How does a small protein grip a surface where oily side chains, charged groups and bare backbone lie side by side? That is the problem posed by this site on an EthD domain-containing protein from Acidimicrobiia, where helices meet a strand. The binder is a 94-residue minibinder. All structures here are computed, as is every verdict on whether a substitution strengthens, weakens or maintains binding; nothing is measured.

Target sequence: MKLFAFVKRKEGMSREDFLDYWHNSHGPLIRDTPGLGDRTVSYSQHPSAPEDRSGWDGVAVQEFAHWDDFIAMLGGEAGDAMRADEANFLDSSSIKVVFTGDAVHIIEPASGTDADIEP

Starting binder: MNVEKIKEIIRELVKELRKKGKEDKADGFEEALKVVGYPDPKEKMLGIFQAFVRANGGISQDDALKLVRSYQKLARGELKSYEEWMRDVAKQFR

Modelled complex:
């Protein structure tokens, strides 16, 4: 299962500083913290395109093998650490989460792309 | 499990949330009335998440955390029934 977390940067933060923190501080926290990265099948960060007008600054996509991994992550001490770090660069009250099952691939990427990192 | 009692708990929570101006949470739980009949507690929790997504275009991380922490109490045996679980959920959202 996957979650899609829609995020906005915290008030007063430049987009450049937001992206730097997201990719170089928060991303490594997710990857390296026991109870976060070790419960995660895949994790990717998708900054909003320059042309986007939605008001979202980006989407994080996180895949879990089971709902129990998500439940344990969010409700445990590692999840507390994650949320504390989010306060450094996100508007935490604006975060919206959507849950999905497996992708239904209608058009597949060409052979030799990054298709191996998709579920 | 008494589905009508569970619905009553949710309806009272909706009334309280609307009185406090917490309209997005009230909309989420009002939509959740459609999924109360699921027998498995994990499926009920997923149903509530989906209800918030349908009503609001997503669920906030804080609201998801409240649901997860309450479910973990049920899974650990600290709550003995779906009714007790739904009362704990209501307590977290008040």

In the starting model, the binder's third helix lies against target Trp67, Phe70, Ile71, Val98 and Phe99. The following loop meets the target's strand at Val97, and the fourth helix covers target Ile71 and Leu74 while reaching the charged Asp80, Arg83 and Glu86. Each round makes substitutions in the working design, the best binder so far, and is judged against it.

Q: What does Leu46Val + Leu65Asp + Val68Phe do to the starting binder?

A: The variant is predicted to bind far worse and is dropped. In the working design, Leu46 touches target Trp67, Leu65 rests on target Leu74 and Arg83, and Val68 meets target Ile71 and Leu74. The variant cannot be placed reliably, so its contacts are unknown. A charge beside a nonpolar patch or a ring in a valine's space could be costly, but the effects cannot be separated.

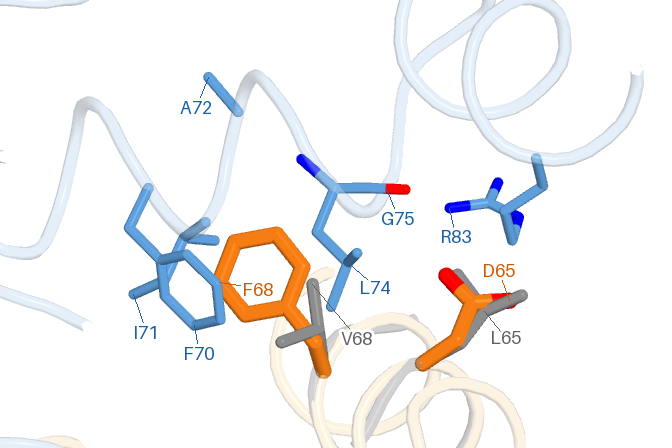
Val68Phe and Leu65Asp, laid onto the earlier pose near target Ile71, Leu74 and Arg83, with old side chains gray, new ones orange and target residues blue. In every panel, a dashed line is a polar contact in that particular model; the discussion ignores those that don't recur across predictions.

Q: How does Lys19Glu fare?

A: Predicted binding is about the same, and the working design keeps Lys19. This position in the first helix makes no lasting contact with the target as either residue, which probably explains why reversing its charge matters so little.

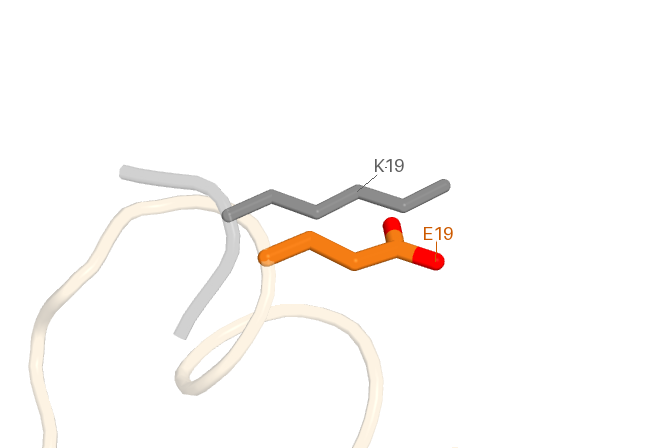
Lys19Glu, with no target residue close enough to be drawn.

Q: What comes of Leu65Gln + Val68Trp + Gln72Trp?

A: The calculation strongly disfavors the set, and it is discarded. These fourth-helix positions together cover target Ile71 and Leu74, and binder Gln72 also hydrogen-bonds to the backbone of that isoleucine. No dependable complex emerges afterward. Two tryptophans may be too bulky here, while glutamine at 65 gives up nonpolar surface.

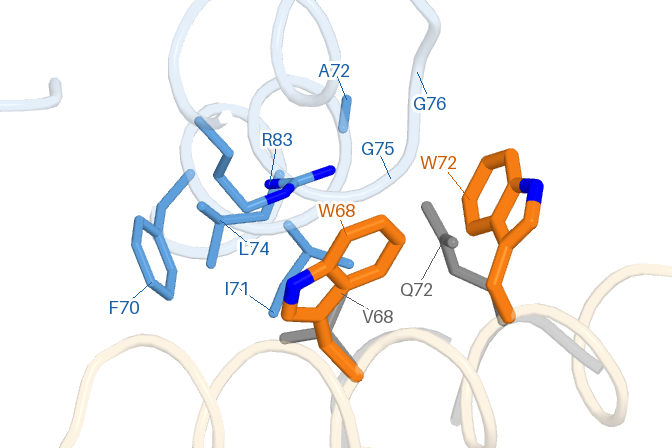
Val68Trp and Gln72Trp near target Ile71, Leu74 and Gly75.

Q: What is the effect of Ile59Phe?

A: It is expected to reduce affinity, so Ile59 stays. This loop residue pairs its backbone with that of target Val97 and lays its side chain against the same valine. With phenylalanine, the binder's position becomes uncertain. A compact, branched side chain may suit this strand-like pairing better than a flat ring.

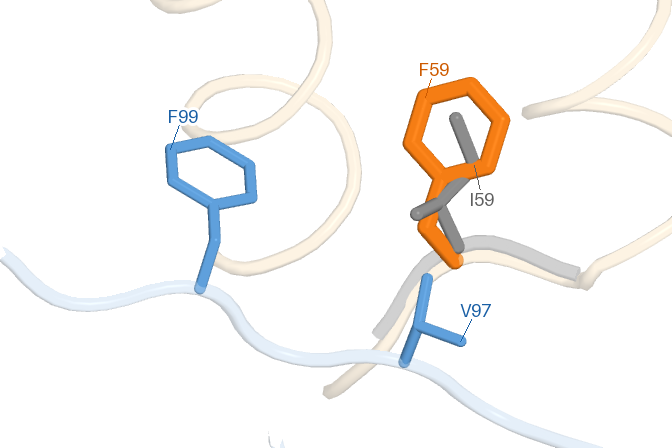
Ile59Phe beside target Val97 and Phe99.

Q: And Gly58Ile + Ile59Trp + Gln61Asn?

A: This combination is far inferior by the score and is not kept. Binder Gly58 only brushes the target's strand, Ile59 holds it, and Gln61 lies against target Arg83 while hydrogen-bonding to target Glu86. The variant has no trustworthy placement. Crowding in the loop and the shorter reach of asparagine are both plausible causes.

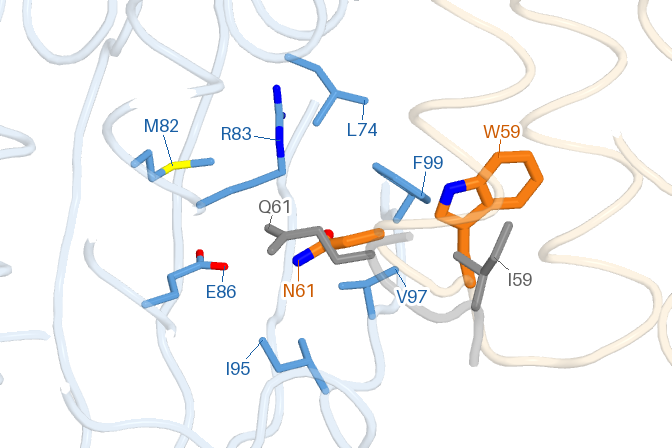
Ile59Trp and Gln61Asn with target Arg83, Glu86, Val97 and Phe99.

Q: What happens with Ile59Tyr?

A: Binding is predicted to be much worse, leaving the working design unchanged. The isoleucine's contact with target Val97 gives way to a poorly defined complex. Tyrosine and phenylalanine both lose here, which suggests that the ring fits badly, and the hydroxyl may add the cost of burying a polar group.

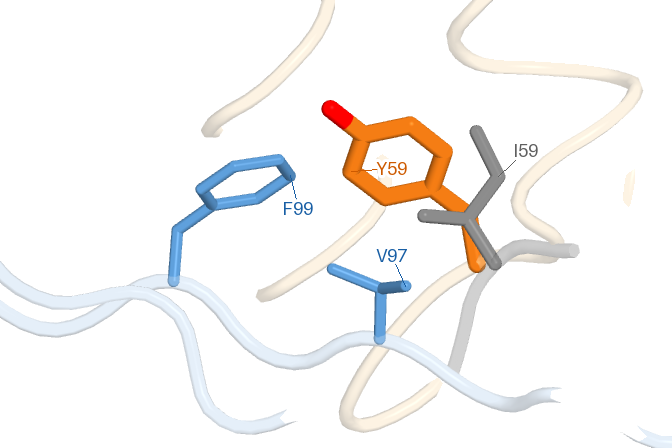
Ile59Tyr beside target Val97 and Phe99.

Q: How does Gln61Leu compare with the working design?

A: The calculation disfavors it, and Gln61 remains. At the start of the fourth helix, glutamine touches target Arg83 and hydrogen-bonds to target Glu86. A leucine side chain cannot make that bond, a likely reason for the loss, although the new complex is too uncertain to inspect.

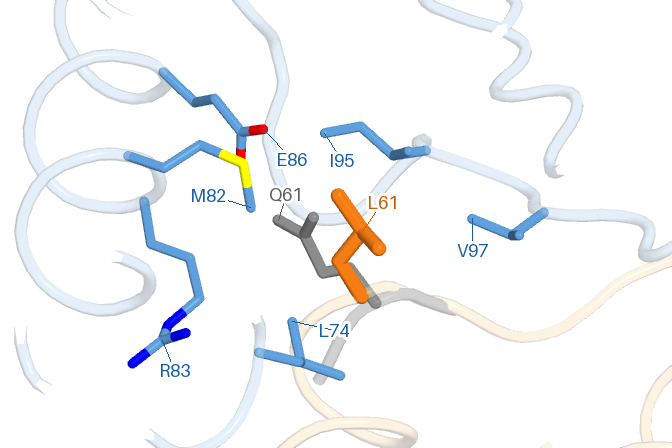
Gln61Leu among target Leu74, Arg83, Glu86 and Ile95.

Q: What follows from Phe49Leu + Gly58Tyr + Ile59Phe?

A: The variant is predicted to bind worse and is set aside. Binder Phe49, in the third helix, sits among target Trp67, Phe70 and Phe99, while the two loop residues face the strand. No reliable contacts can be read afterward. Since Ile59Phe loses on its own, this round says little about the other two substitutions.

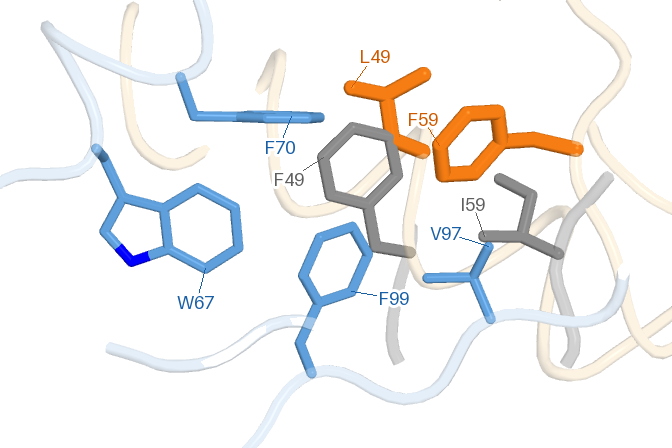
Ile59Phe and Phe49Leu with target Trp67, Phe70, Val97 and Phe99.

Q: What about Gln61His?

A: It is inferior by the score, so glutamine stays. Histidine can form hydrogen bonds, but its rigid ring may not reach target Glu86 or lie along target Arg83 as the flexible glutamine does. The model settles on no clear arrangement. Polarity alone appears insufficient at this position.

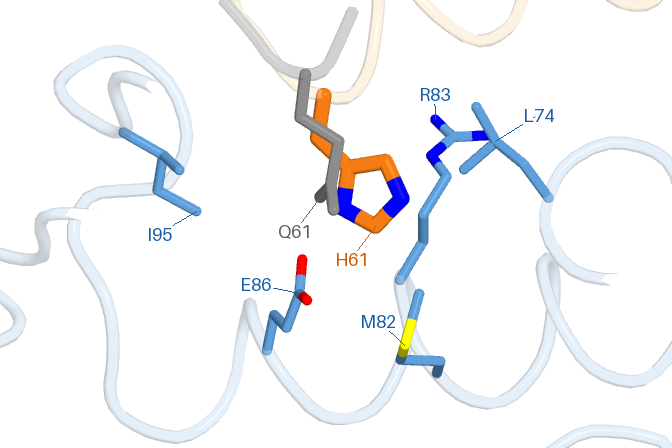
Gln61His near target Met82, Arg83 and Glu86.

Q: What does Leu46Ile do?

A: It is predicted to bind far better, and Ile46 enters the working design. Both isomers rest on target Trp67 from the third helix, and elsewhere binder Asn56 gains a backbone hydrogen bond with target Lys96. Moving the side chain's branch point may seat the helix better and bring its end toward the strand, though the contacts only partly explain so large a gain.

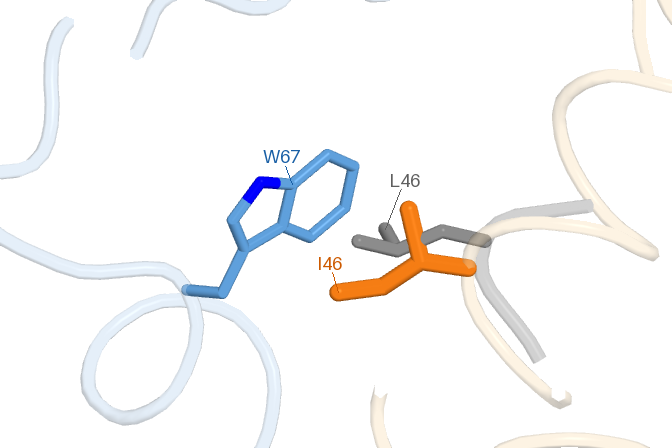
Leu46Ile against target Trp67.

Q: How does the working design respond to Ala64Tyr?

A: A sharp reduction in affinity is expected, and Ala64 is retained. This fourth-helix alanine only grazes target Leu74, yet with tyrosine the binder no longer docks in a well-defined way. A light contact need not mean spare room, and the ring probably exceeds the space available.

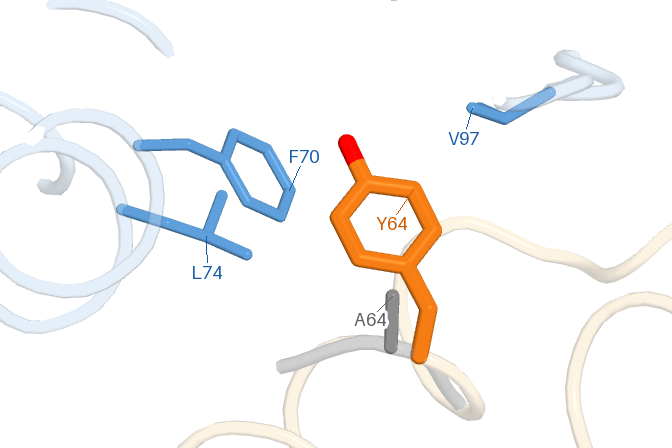
Ala64Tyr with target Phe70, Leu74 and Val97.

Q: What is the verdict on Leu65Tyr?

A: The calculation strongly disfavors it, so Leu65 stays. Tyrosine keeps the contacts with target Leu74 and Arg83 and adds a hydrogen bond to target Asp80. Binder Asp62 gains a salt bridge with target Arg83 and binder Arg69 engages target Gly75, while binder Gln61 stops touching target Arg83. These changes do not explain the loss, a reminder that added contacts need not improve a design.

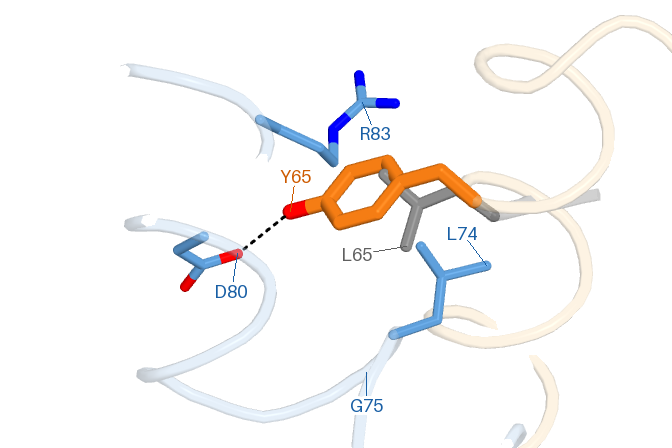
Leu65Tyr near target Leu74, Gly75, Asp80 and Arg83.

Q: And Leu65Ile?

A: It is far inferior by the score and is dropped. Isoleucine touches target Leu74 and Arg83 just as leucine does, but the bond between binder Asn56 and target Lys96 disappears. Together with the tyrosine result, this suggests that leucine's particular shape helps set how the whole binder sits.

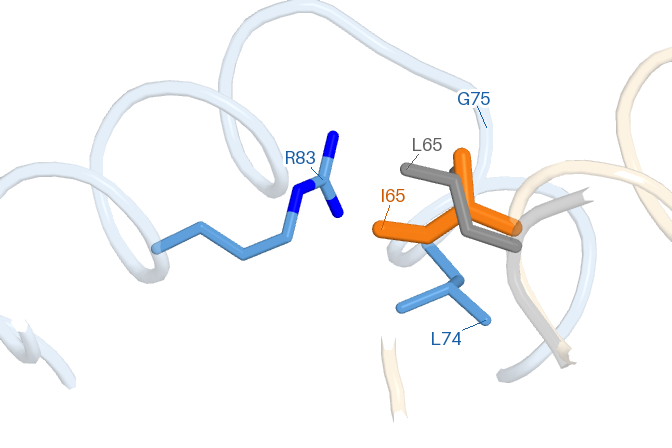
Leu65Ile near target Leu74, Gly75 and Arg83.

Q: What comes of Ser60Leu?

A: It is expected to enhance affinity and joins the working design. The loop serine scarcely reaches target Ile95, whereas leucine lies against target Ser94 and Lys96. Next door, binder Gln61 gains a backbone-to-backbone hydrogen bond with target Ile95 and gives up its contact with target Arg83. The benefit may come from a longer pairing with the strand.

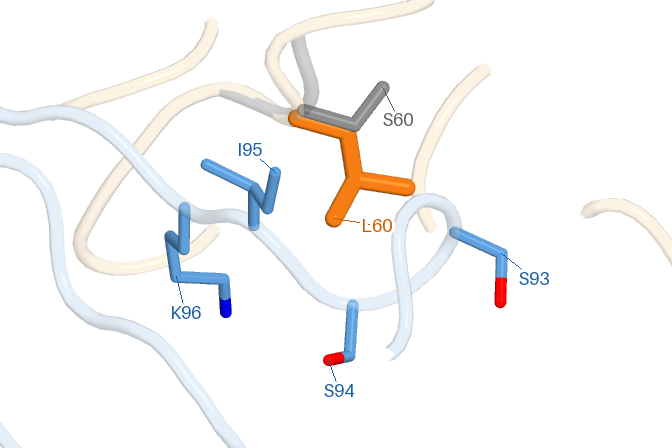
Ser60Leu beside target Ser93, Ser94, Ile95 and Lys96.

Q: How does Gln50Leu + Leu60Ile + Gln61Tyr fare?

A: This variant is predicted to bind much worse, and none of it is carried forward. Binder position 50 only skims target Phe99 either way, and Ile60 sits more loosely on the target than Leu60. Tyr61 keeps the backbone bond to target Ile95 and adds contacts with target Met82, Arg83 and Val97, but lacks the bond to target Glu86. Binder Phe49 and Tyr71 also lose touch with target Phe70 and Ile71, respectively. The missing side-chain bond fits earlier results at 61, though no single substitution can be blamed.

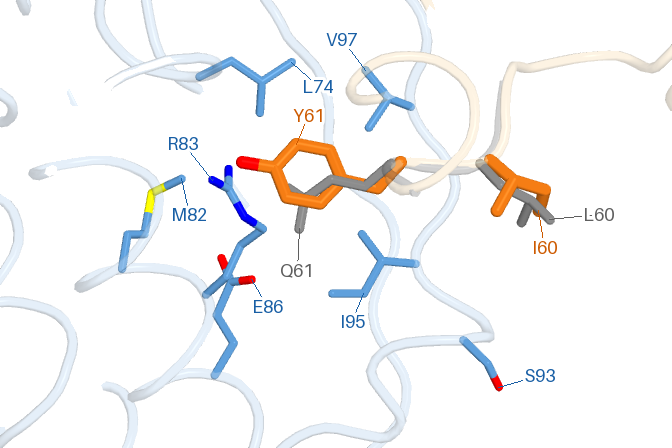
Gln61Tyr and Leu60Ile with target Met82, Arg83, Glu86, Ser93 and Ile95.

Q: What is the effect of Lys42Leu + Met45Leu + Phe49Leu?

A: The calculation favors this third-helix set, and all three pass into the working design. Leu42 gives up the lysine's salt bridge with target Asp68 and most of its contact with target Ile71. Leu45 covers that isoleucine as methionine does, and Leu49 keeps only target Phe99 among its aromatic partners.

Elsewhere, binder Val53 gains contact with target Phe99, binder Gln72 settles against target Ile71, and binder Arg69 hydrogen-bonds to the backbone of target Gly75, while binder Leu60 leaves target Ser94. Leucines suit helices and may let the surfaces fit more closely, but the credit belongs to the set as a whole.

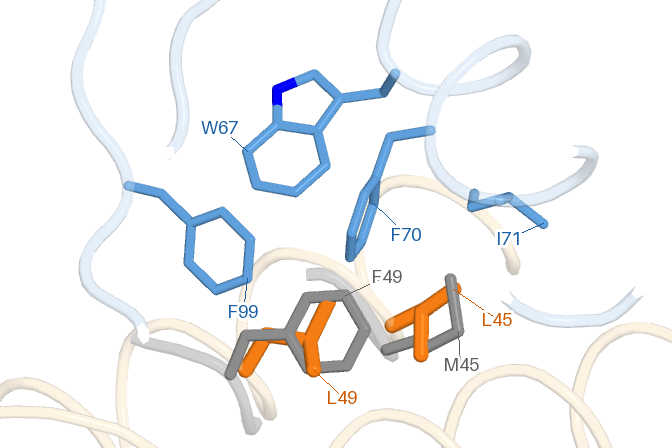
Phe49Leu and Met45Leu with target Trp67, Phe70, Ile71 and Phe99.

Q: What happens with Arg69Lys?

A: The two designs are about level by the score, so Arg69 remains. Both side chains form a salt bridge from the fourth helix to target Asp80, close to the like charge of target Arg83. Lysine touches target Gly75 instead of hydrogen-bonding to its backbone. The shared positive charge may be what makes them interchangeable.

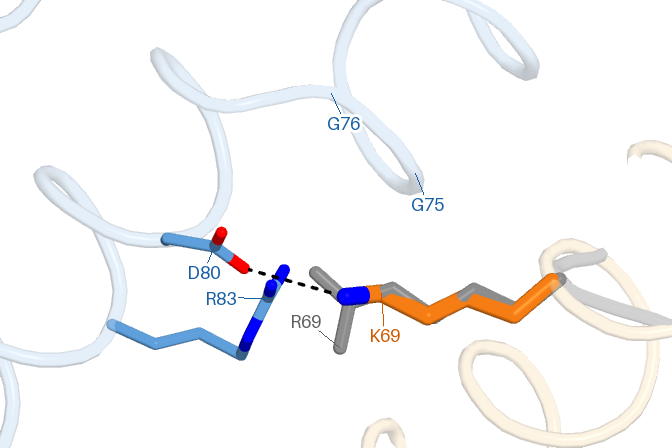
Arg69Lys near target Gly75, Asp80 and Arg83.

Q: What does Ile59Glu do?

A: It is expected to reduce affinity greatly and is not adopted. In this working design, Ile59 lies against both target Val97 and Phe99 while keeping its backbone bond. The glutamate variant finds no convincing placement, probably because a charge is costly to bury there. Given the aromatic results, this position seems to need both a compact shape and a nonpolar surface.

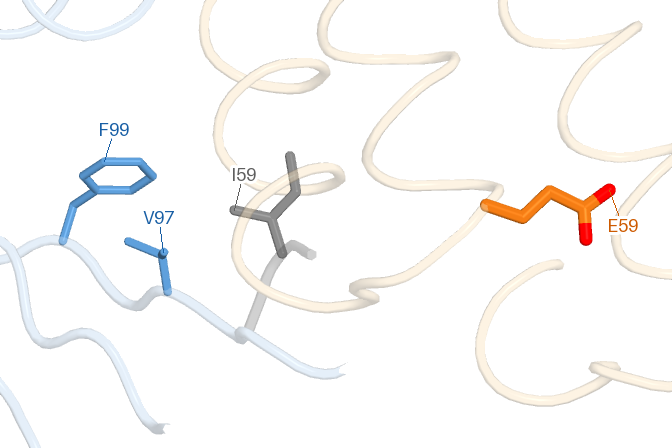
Ile59Glu, laid onto the earlier pose beside target Val97 and Phe99.

The best design overall carries Lys42Leu + Met45Leu + Leu46Ile + Phe49Leu + Ser60Leu. It is predicted to bind far better than the start, and its interface is modelled with confidence.

Final binder: MNVEKIKEIIRELVKELRKKGKEDKADGFEEALKVVGYPDPLEKLIGILQAFVRANGGILQDDALKLVRSYQKLARGELKSYEEWMRDVAKQFR

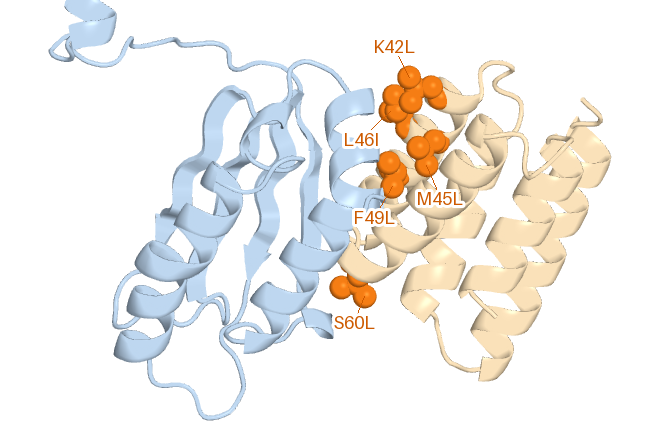
The whole final complex, with the target pale blue, the binder pale orange and side chains that differ from the start as orange spheres.

Against this target, the predictions favor aliphatic side chains of closely matched shape. On the binder's third helix, that means isoleucine at 46 against target Trp67, with Leu45, Leu49 and Val53 covering target Ile71, Val98 and Phe99. The leucines at 42, 45 and 49 are supported only as a group. Along the target's strand, the favored design makes backbone hydrogen bonds through Asn56, Ile59 and Gln61. Leucine is preferred to serine at 60, although it is not among the steady contacts of the final model.

On the fourth helix, the predictions favor glutamine at 61 for target Glu86, leucine at 65 for target Leu74 and Arg83, and either arginine or lysine at 69 for target Asp80. Binder Val68, Tyr71 and Gln72 complete the cover of target Ile71, though none is varied alone. The changes to avoid are aromatic rings or a negative charge at 59, leucine or histidine at 61, tyrosine at 64 or 65, and even isoleucine at 65.